# Mutating a minibinder against a Cellulomonas persica transferase

The target was a transferase from Cellulomonas persica, and the sequence used may represent a single domain of it.

Target sequence: MGAMRKRYEELETDDGKVVRYRRHDNGGGLVAMTASVDPTAFVAETAWVDPGAQIGGGAHLGAHVWVEPDAVIGPHARLGTHVHVGRGAVLGAGTRLATRVTVGDGAQVVDRTRVPAEATIPPAAHITPATSHTLAA

The site spanned several strands and loops. Its exposed side chains included aromatics (W48, W66), histidines (H64, H82, H84) and charged residues (E9, R23, E45, D50, R100). The binder, an 86-residue miniprotein, met this surface with helix 3, helix 4 and the loop between them.

Starting binder sequence: MSEESFRRFLDRIKASLAGMDLSDREREAASEIYEALERASDPDEIFRILHRFKRRLRAGDPRGKDRVIWALEDIYLEFLEELRSQ

All structures and binding effects described here were computed, and none was measured in an experiment. Each variant was built on the current lead, the best design up to that point, beginning with the starting sequence. Mutations always refer to the binder.

## 1. R58K

Benchmarked against the starting design, R58K ranked higher for predicted binding. On helix 3, the arginine had packed against target W66 and H84 and hydrogen-bonded to H84. Lysine did the same with a slimmer cationic tip. Elsewhere, binder D44 gained a salt bridge to target R5, and binder R55 lost its hydrogen bond to target Y21. These contacts did not clearly explain the gain. R58K became the current lead.

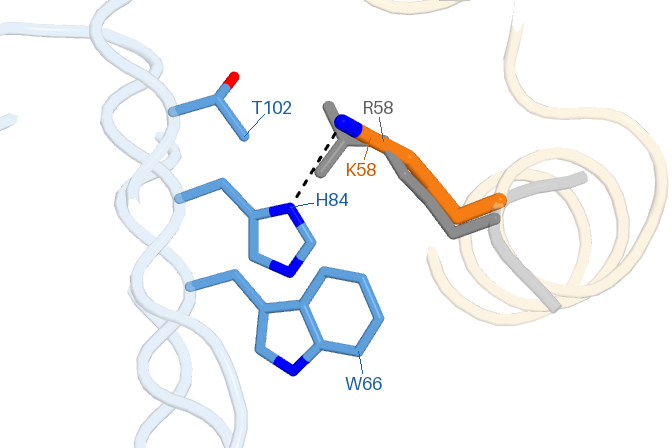
R58K beside target W66, H84 and T102, with the old side chain in gray, the new one in orange and target residues in blue. Here and below, any dashes link polar atoms that lie close in one sampled model; only those that persist from model to model count as bonds in the text.

## 2. R84W

The predicted effect of R84W on binding, judged against the current lead, was a reduction. Binder R84, on helix 4, had formed a salt bridge with target E45, despite lying near the like-charged target R5. Tryptophan only rested against E45. An indole ring was probably a poor substitute for a positive charge beside a carboxylate. R84 was kept.

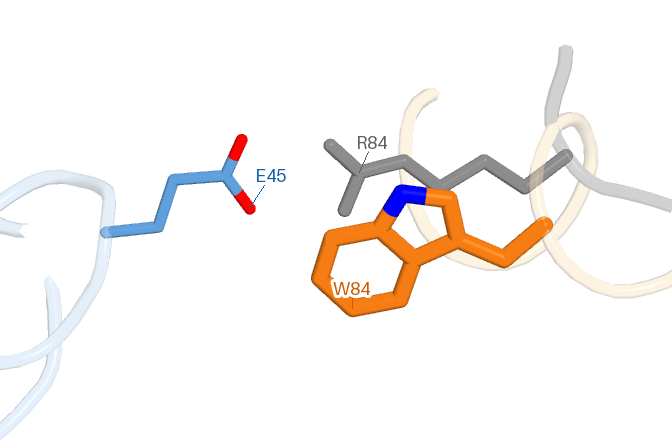
R84W beside target E45.

## 3. E73Y

E73Y was flagged as probably making no difference to predicted affinity. The helix 4 glutamate had packed against target H64 and H82, hydrogen-bonding to H82 and, through its backbone, to H64. Tyrosine preserved the H64 contacts but let go of H82. That link may have been dispensable, or offset by new salt bridges from binder K58 to target E68 and D105. The lead was unchanged.

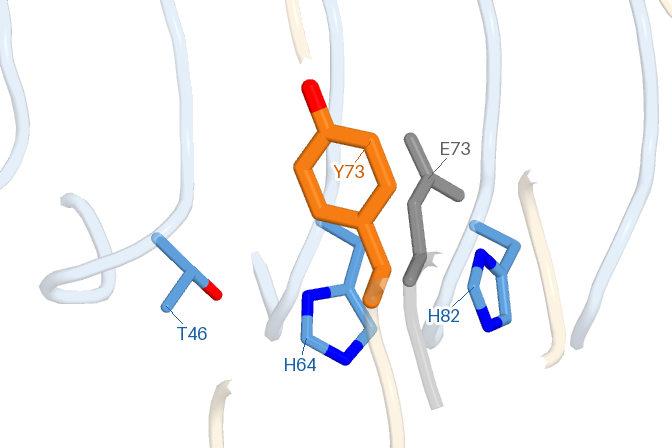
E73Y with target T46, H64 and H82.

## 4. R48K

The bottom line on R48K was that predicted binding stayed about the same. Binder R48, on helix 3, had lain against target E9 and W48 and formed a salt bridge with E9. Lysine reproduced all of this, suggesting that either long, positive side chain could serve here. The mutation was not carried forward.

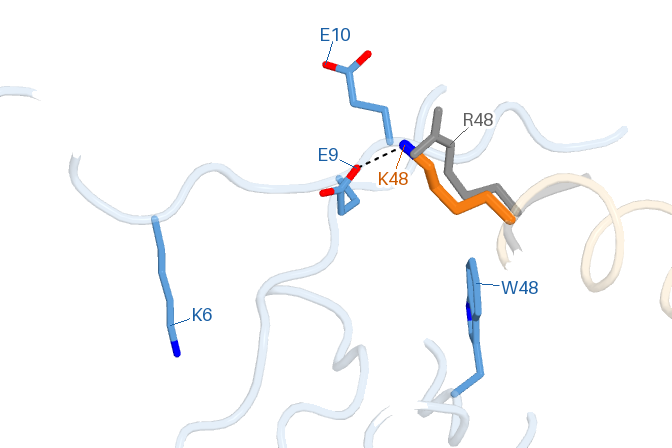
R48K with target K6, E9, E10 and W48.

## 5. F47W + K54M

Scoring of F47W + K54M placed it far below the current lead for predicted binding. Both positions lay on helix 3. F47 had nestled against target L30, T46, W48 and H64, while K54 had packed on target W66 and hydrogen-bonded to the H64 backbone. The variant could not be placed reliably on the target, so its contacts were unknown. Tryptophan may have been too bulky, and methionine lacks lysine's hydrogen-bond donor, but the effects could not be separated. Both were dropped.

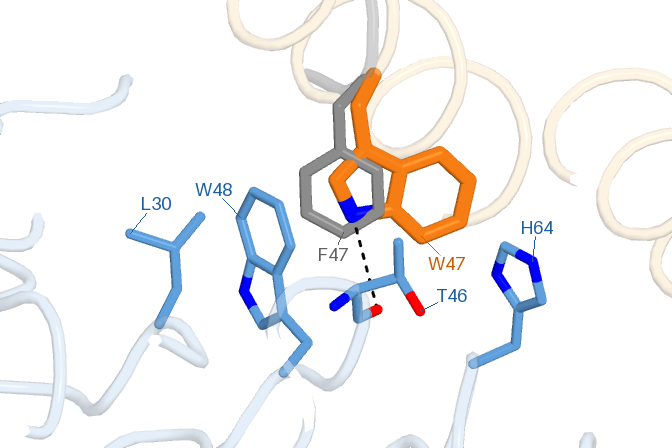
F47W with target L30, T46, W48 and H64.

## 6. R55Y

In the model, R55Y looked like a much worse binder than the current lead. R55, on helix 3, had packed against target L11 and W66 and formed a salt bridge with target D50. Tyrosine retained the packing but offered D50 only a neutral hydrogen bond. The likely cost was the missing charge pair, perhaps compounded by a rigid ring replacing a flexible chain. R55 stayed.

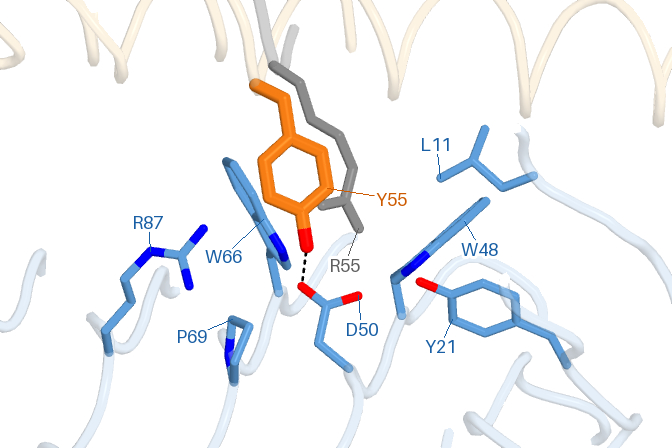
R55Y among target L11, Y21, W48, D50 and W66.

## 7. K54R + L80Y

Set against the current lead, K54R + L80Y ranked about equally for predicted binding. Arginine kept the lysine's contacts with target W66 and the H64 backbone and added a hydrogen bond to the H82 backbone. On helix 4, L80 had only grazed target T46, whereas tyrosine packed against both E45 and T46. The extra contacts brought no net benefit, and neither mutation was kept.

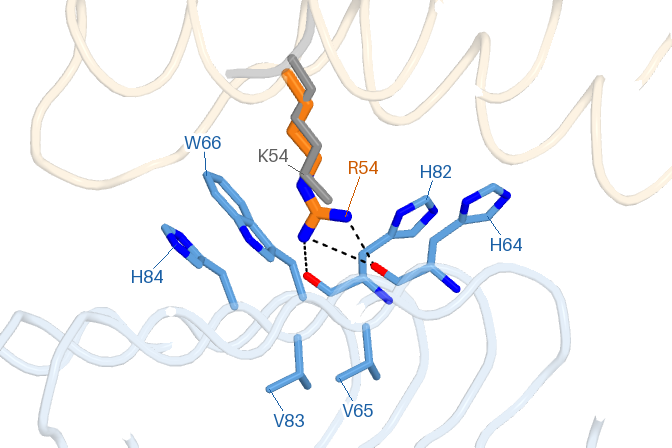
K54R with target H64, W66, H82 and H84.

## 8. K54R

The computed effect of K54R alone on binding was essentially neutral. Arginine again lay against target W66 and reached the backbones of both H64 and H82. Backbone carbonyls can accept hydrogen bonds from either an ammonium or a guanidinium group, which may be why the swap was tolerated. Comparison with variant 7 suggested that L80Y had also contributed little. The lead retained K54.

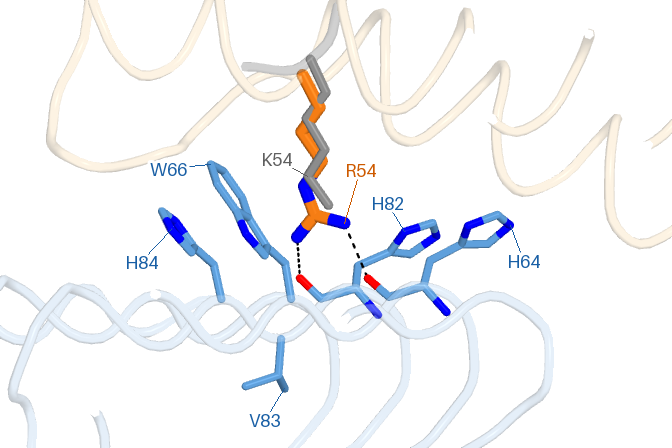
K54R near target H64, W66, H82, V83 and H84.

## 9. W70Q

W70Q was flagged for a large predicted loss of affinity. The tryptophan, on helix 4, had packed against target H82 and R100, whose flat side-chain groups make good partners for an aromatic ring. With glutamine, no trustworthy bound arrangement emerged. Loss of the ring was a plausible cause, although there were no new contacts to inspect. W70Q was discarded.

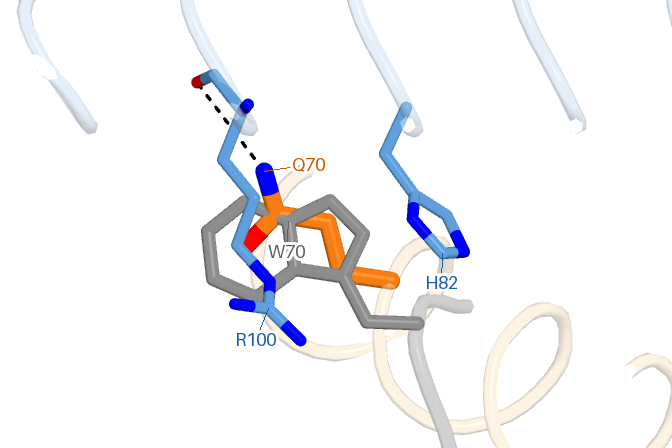
W70Q with target H82 and R100.

## 10. R52S + R55Y

For R52S + R55Y, the bottom line was much poorer predicted binding. R52, on helix 3, had packed against target L11, which the short serine scarcely reached. Y55 lay against target W66 and D50, again with a hydrogen bond in place of the D50 salt bridge, and this time it also left L11. Since R55Y alone had caused a large drop, no separate penalty could be assigned to R52S. Neither was kept.

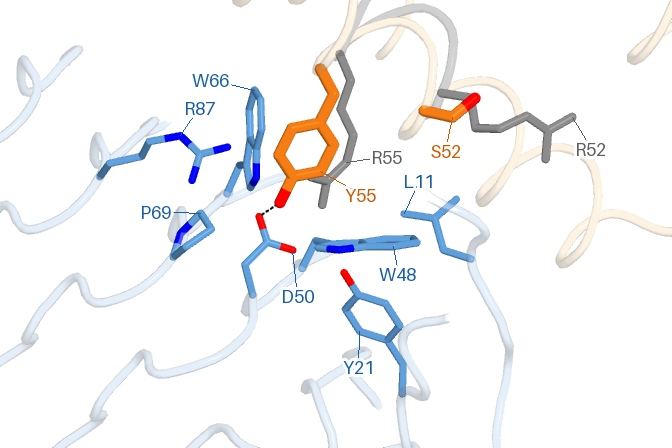
R52S + R55Y with target L11, Y21, W48, D50 and W66.

## 11. W70S

Scoring put W70S far beneath the current lead for predicted binding. Serine hydrogen-bonded to target R100 but lost the tryptophan's packing against both H82 and R100. Together with W70Q, this suggested that a polar group could not replace a broad aromatic face here. The lead remained R58K.

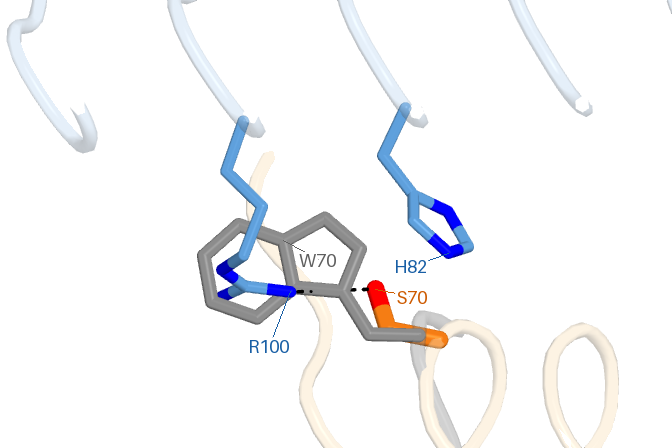
W70S with target H82 and R100.

## 12. D74E

The D74E variant was predicted to be a worse binder than the current lead. On helix 4, D74 had hydrogen-bonded to target H82 and formed a salt bridge with target R100. Glutamate kept the H82 bond and packed against that ring, but lost the bridge. The charge was unchanged, so the extra methylene probably left the carboxylate less well placed. D74 was retained.

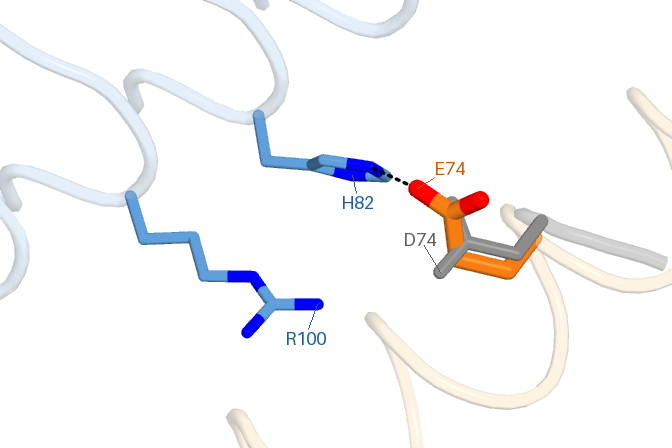
D74E with target H82 and R100.

## 13. R52K + W70Y

Benchmarked against the current lead, R52K + W70Y ranked higher for predicted binding. K52 made only glancing contact with target L11, where arginine had packed. Y70 preserved the packing against target H82 and R100, consistent with a preference for an aromatic ring. In the binder's loop, the R63 backbone gained a hydrogen bond to target T102, and K65 gained one to the R100 backbone. Binder R55 also recovered its bond to target Y21.

The smaller ring may have let the loop settle closer, but neither mutation was tested alone, so the credit could not be divided. Both joined R58K in the new lead.

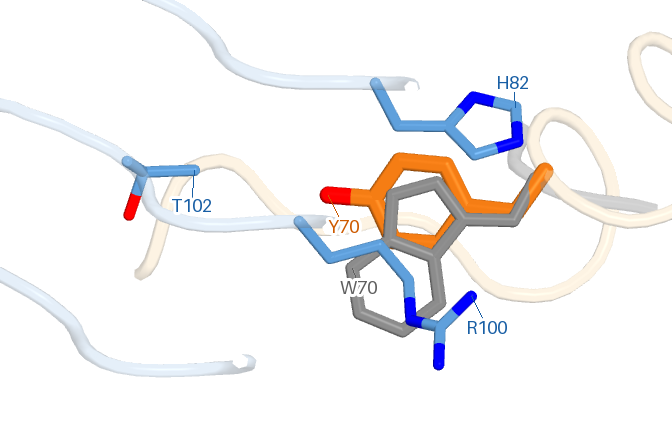
W70Y with target H82, R100 and T102.

## 14. D74Q

Judged against the new lead, the predicted effect of D74Q on binding was a large reduction. In this lead, D74 hydrogen-bonded to target H82 but no longer formed the R100 salt bridge. The glutamine variant had no dependable placement on the target. Glutamine shares glutamate's extra length and also removes the charge, so the two substitutions together suggested a need for a short, acidic side chain. D74 stayed.

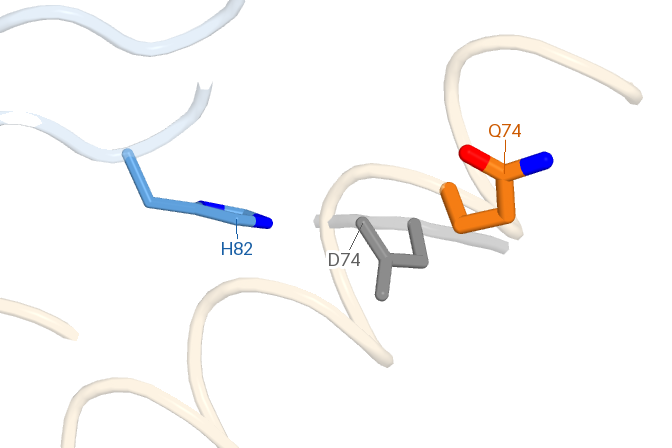
D74Q beside target H82, with the variant laid onto the earlier design's pose.

## 15. F47Q

F47Q was flagged for a predicted gain in affinity. Phenylalanine had packed against target L30, T46, W48 and H64. Glutamine kept only the W48 packing, but hydrogen-bonded to target R23 and the E45 backbone. Nearby, binder D44 came to rest against target E9. An amide can both donate and accept hydrogen bonds, and it apparently engaged polar groups that the phenyl ring could not use. F47Q was added to the lead.

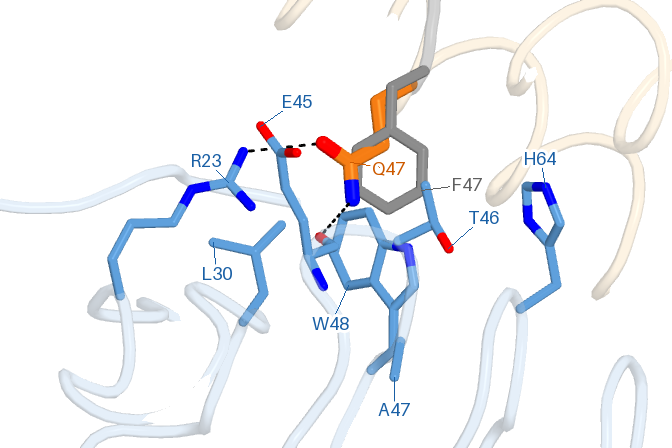
F47Q among target R23, L30, E45, T46, W48 and H64.

## 16. K54E

The bottom line on K54E was much weaker predicted binding. Glutamate lost the lysine's hydrogen bond to the target H64 backbone and barely reached target W66. The bonds from binder R63 to target T102 and from binder K65 to the R100 backbone also disappeared. A carboxylate cannot donate to a backbone carbonyl, which would fit the tolerance of arginine and the poor showing of the variant containing K54M. The mutation was dropped.

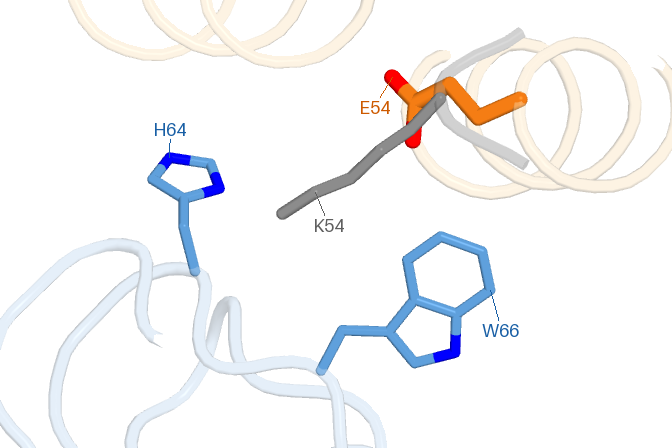
K54E with target H64 and W66.

## 17. D44N + R84L

Scoring placed D44N + R84L below the current lead for predicted binding. D44, on helix 3, had formed a salt bridge with target R23 while sitting against the like-charged target E9. Asparagine removed that repulsion and hydrogen-bonded to both, at the price of the bridge. L84 only brushed target E45, giving up arginine's salt bridge there. This echoed R84W, but the share due to each mutation remained unresolved. Neither was kept.

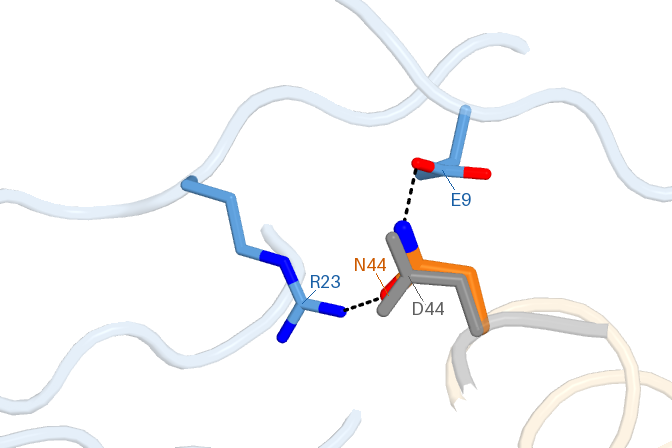
D44N with target E9 and R23.

## Final design

The best design was variant 15, carrying F47Q + R52K + R58K + W70Y. It ranked far above the starting design for predicted binding, and its interface was modelled with confidence.

Final binder sequence: MSEESFRRFLDRIKASLAGMDLSDREREAASEIYEALERASDPDEIQRILHKFKRRLKAGDPRGKDRVIYALEDIYLEFLEELRSQ

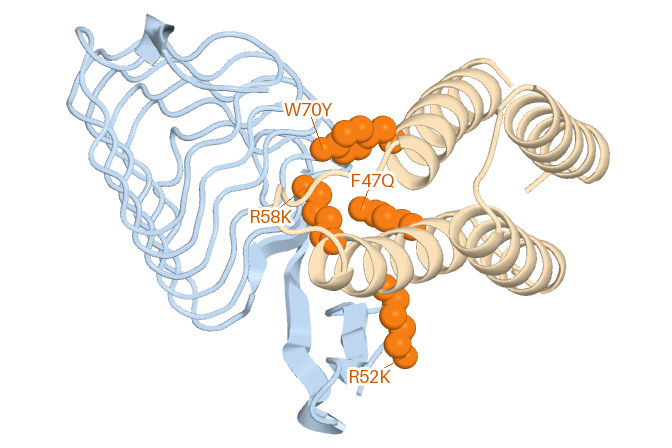
The whole final complex, with the target in pale blue, the binder in pale orange and side chains that differ from the start as orange spheres.

## What the target wanted from a binder

On helix 3, the predictions favored long, positive side chains along the face meeting target W48 and W66. Binder position 54 suited lysine or arginine, donating to the target H64 backbone, and position 55 suited arginine, paired with target D50. Lysine was preferred at 58, while either residue served at 48 opposite target E9. Position 47 did better with glutamine, bonding to target R23 and the E45 backbone, than with phenylalanine.

On helix 4, the predictions favored an aromatic ring at binder position 70 against target H82 and R100, with tyrosine supported only in combination with K52. They also favored aspartate at 74, bonding to target H82, and arginine at 84, opposite target E45. Positions 73 and 80 appeared to tolerate tyrosine without benefit.

The changes to avoid were a negative charge at 54, tyrosine at 55, non-aromatic polar residues at 70, longer side chains at 74 and loss of the positive charge at 84. Added contacts alone did not reliably improve predicted binding, and the model appeared to reward side chains whose charge, length and shape matched the target groups facing them.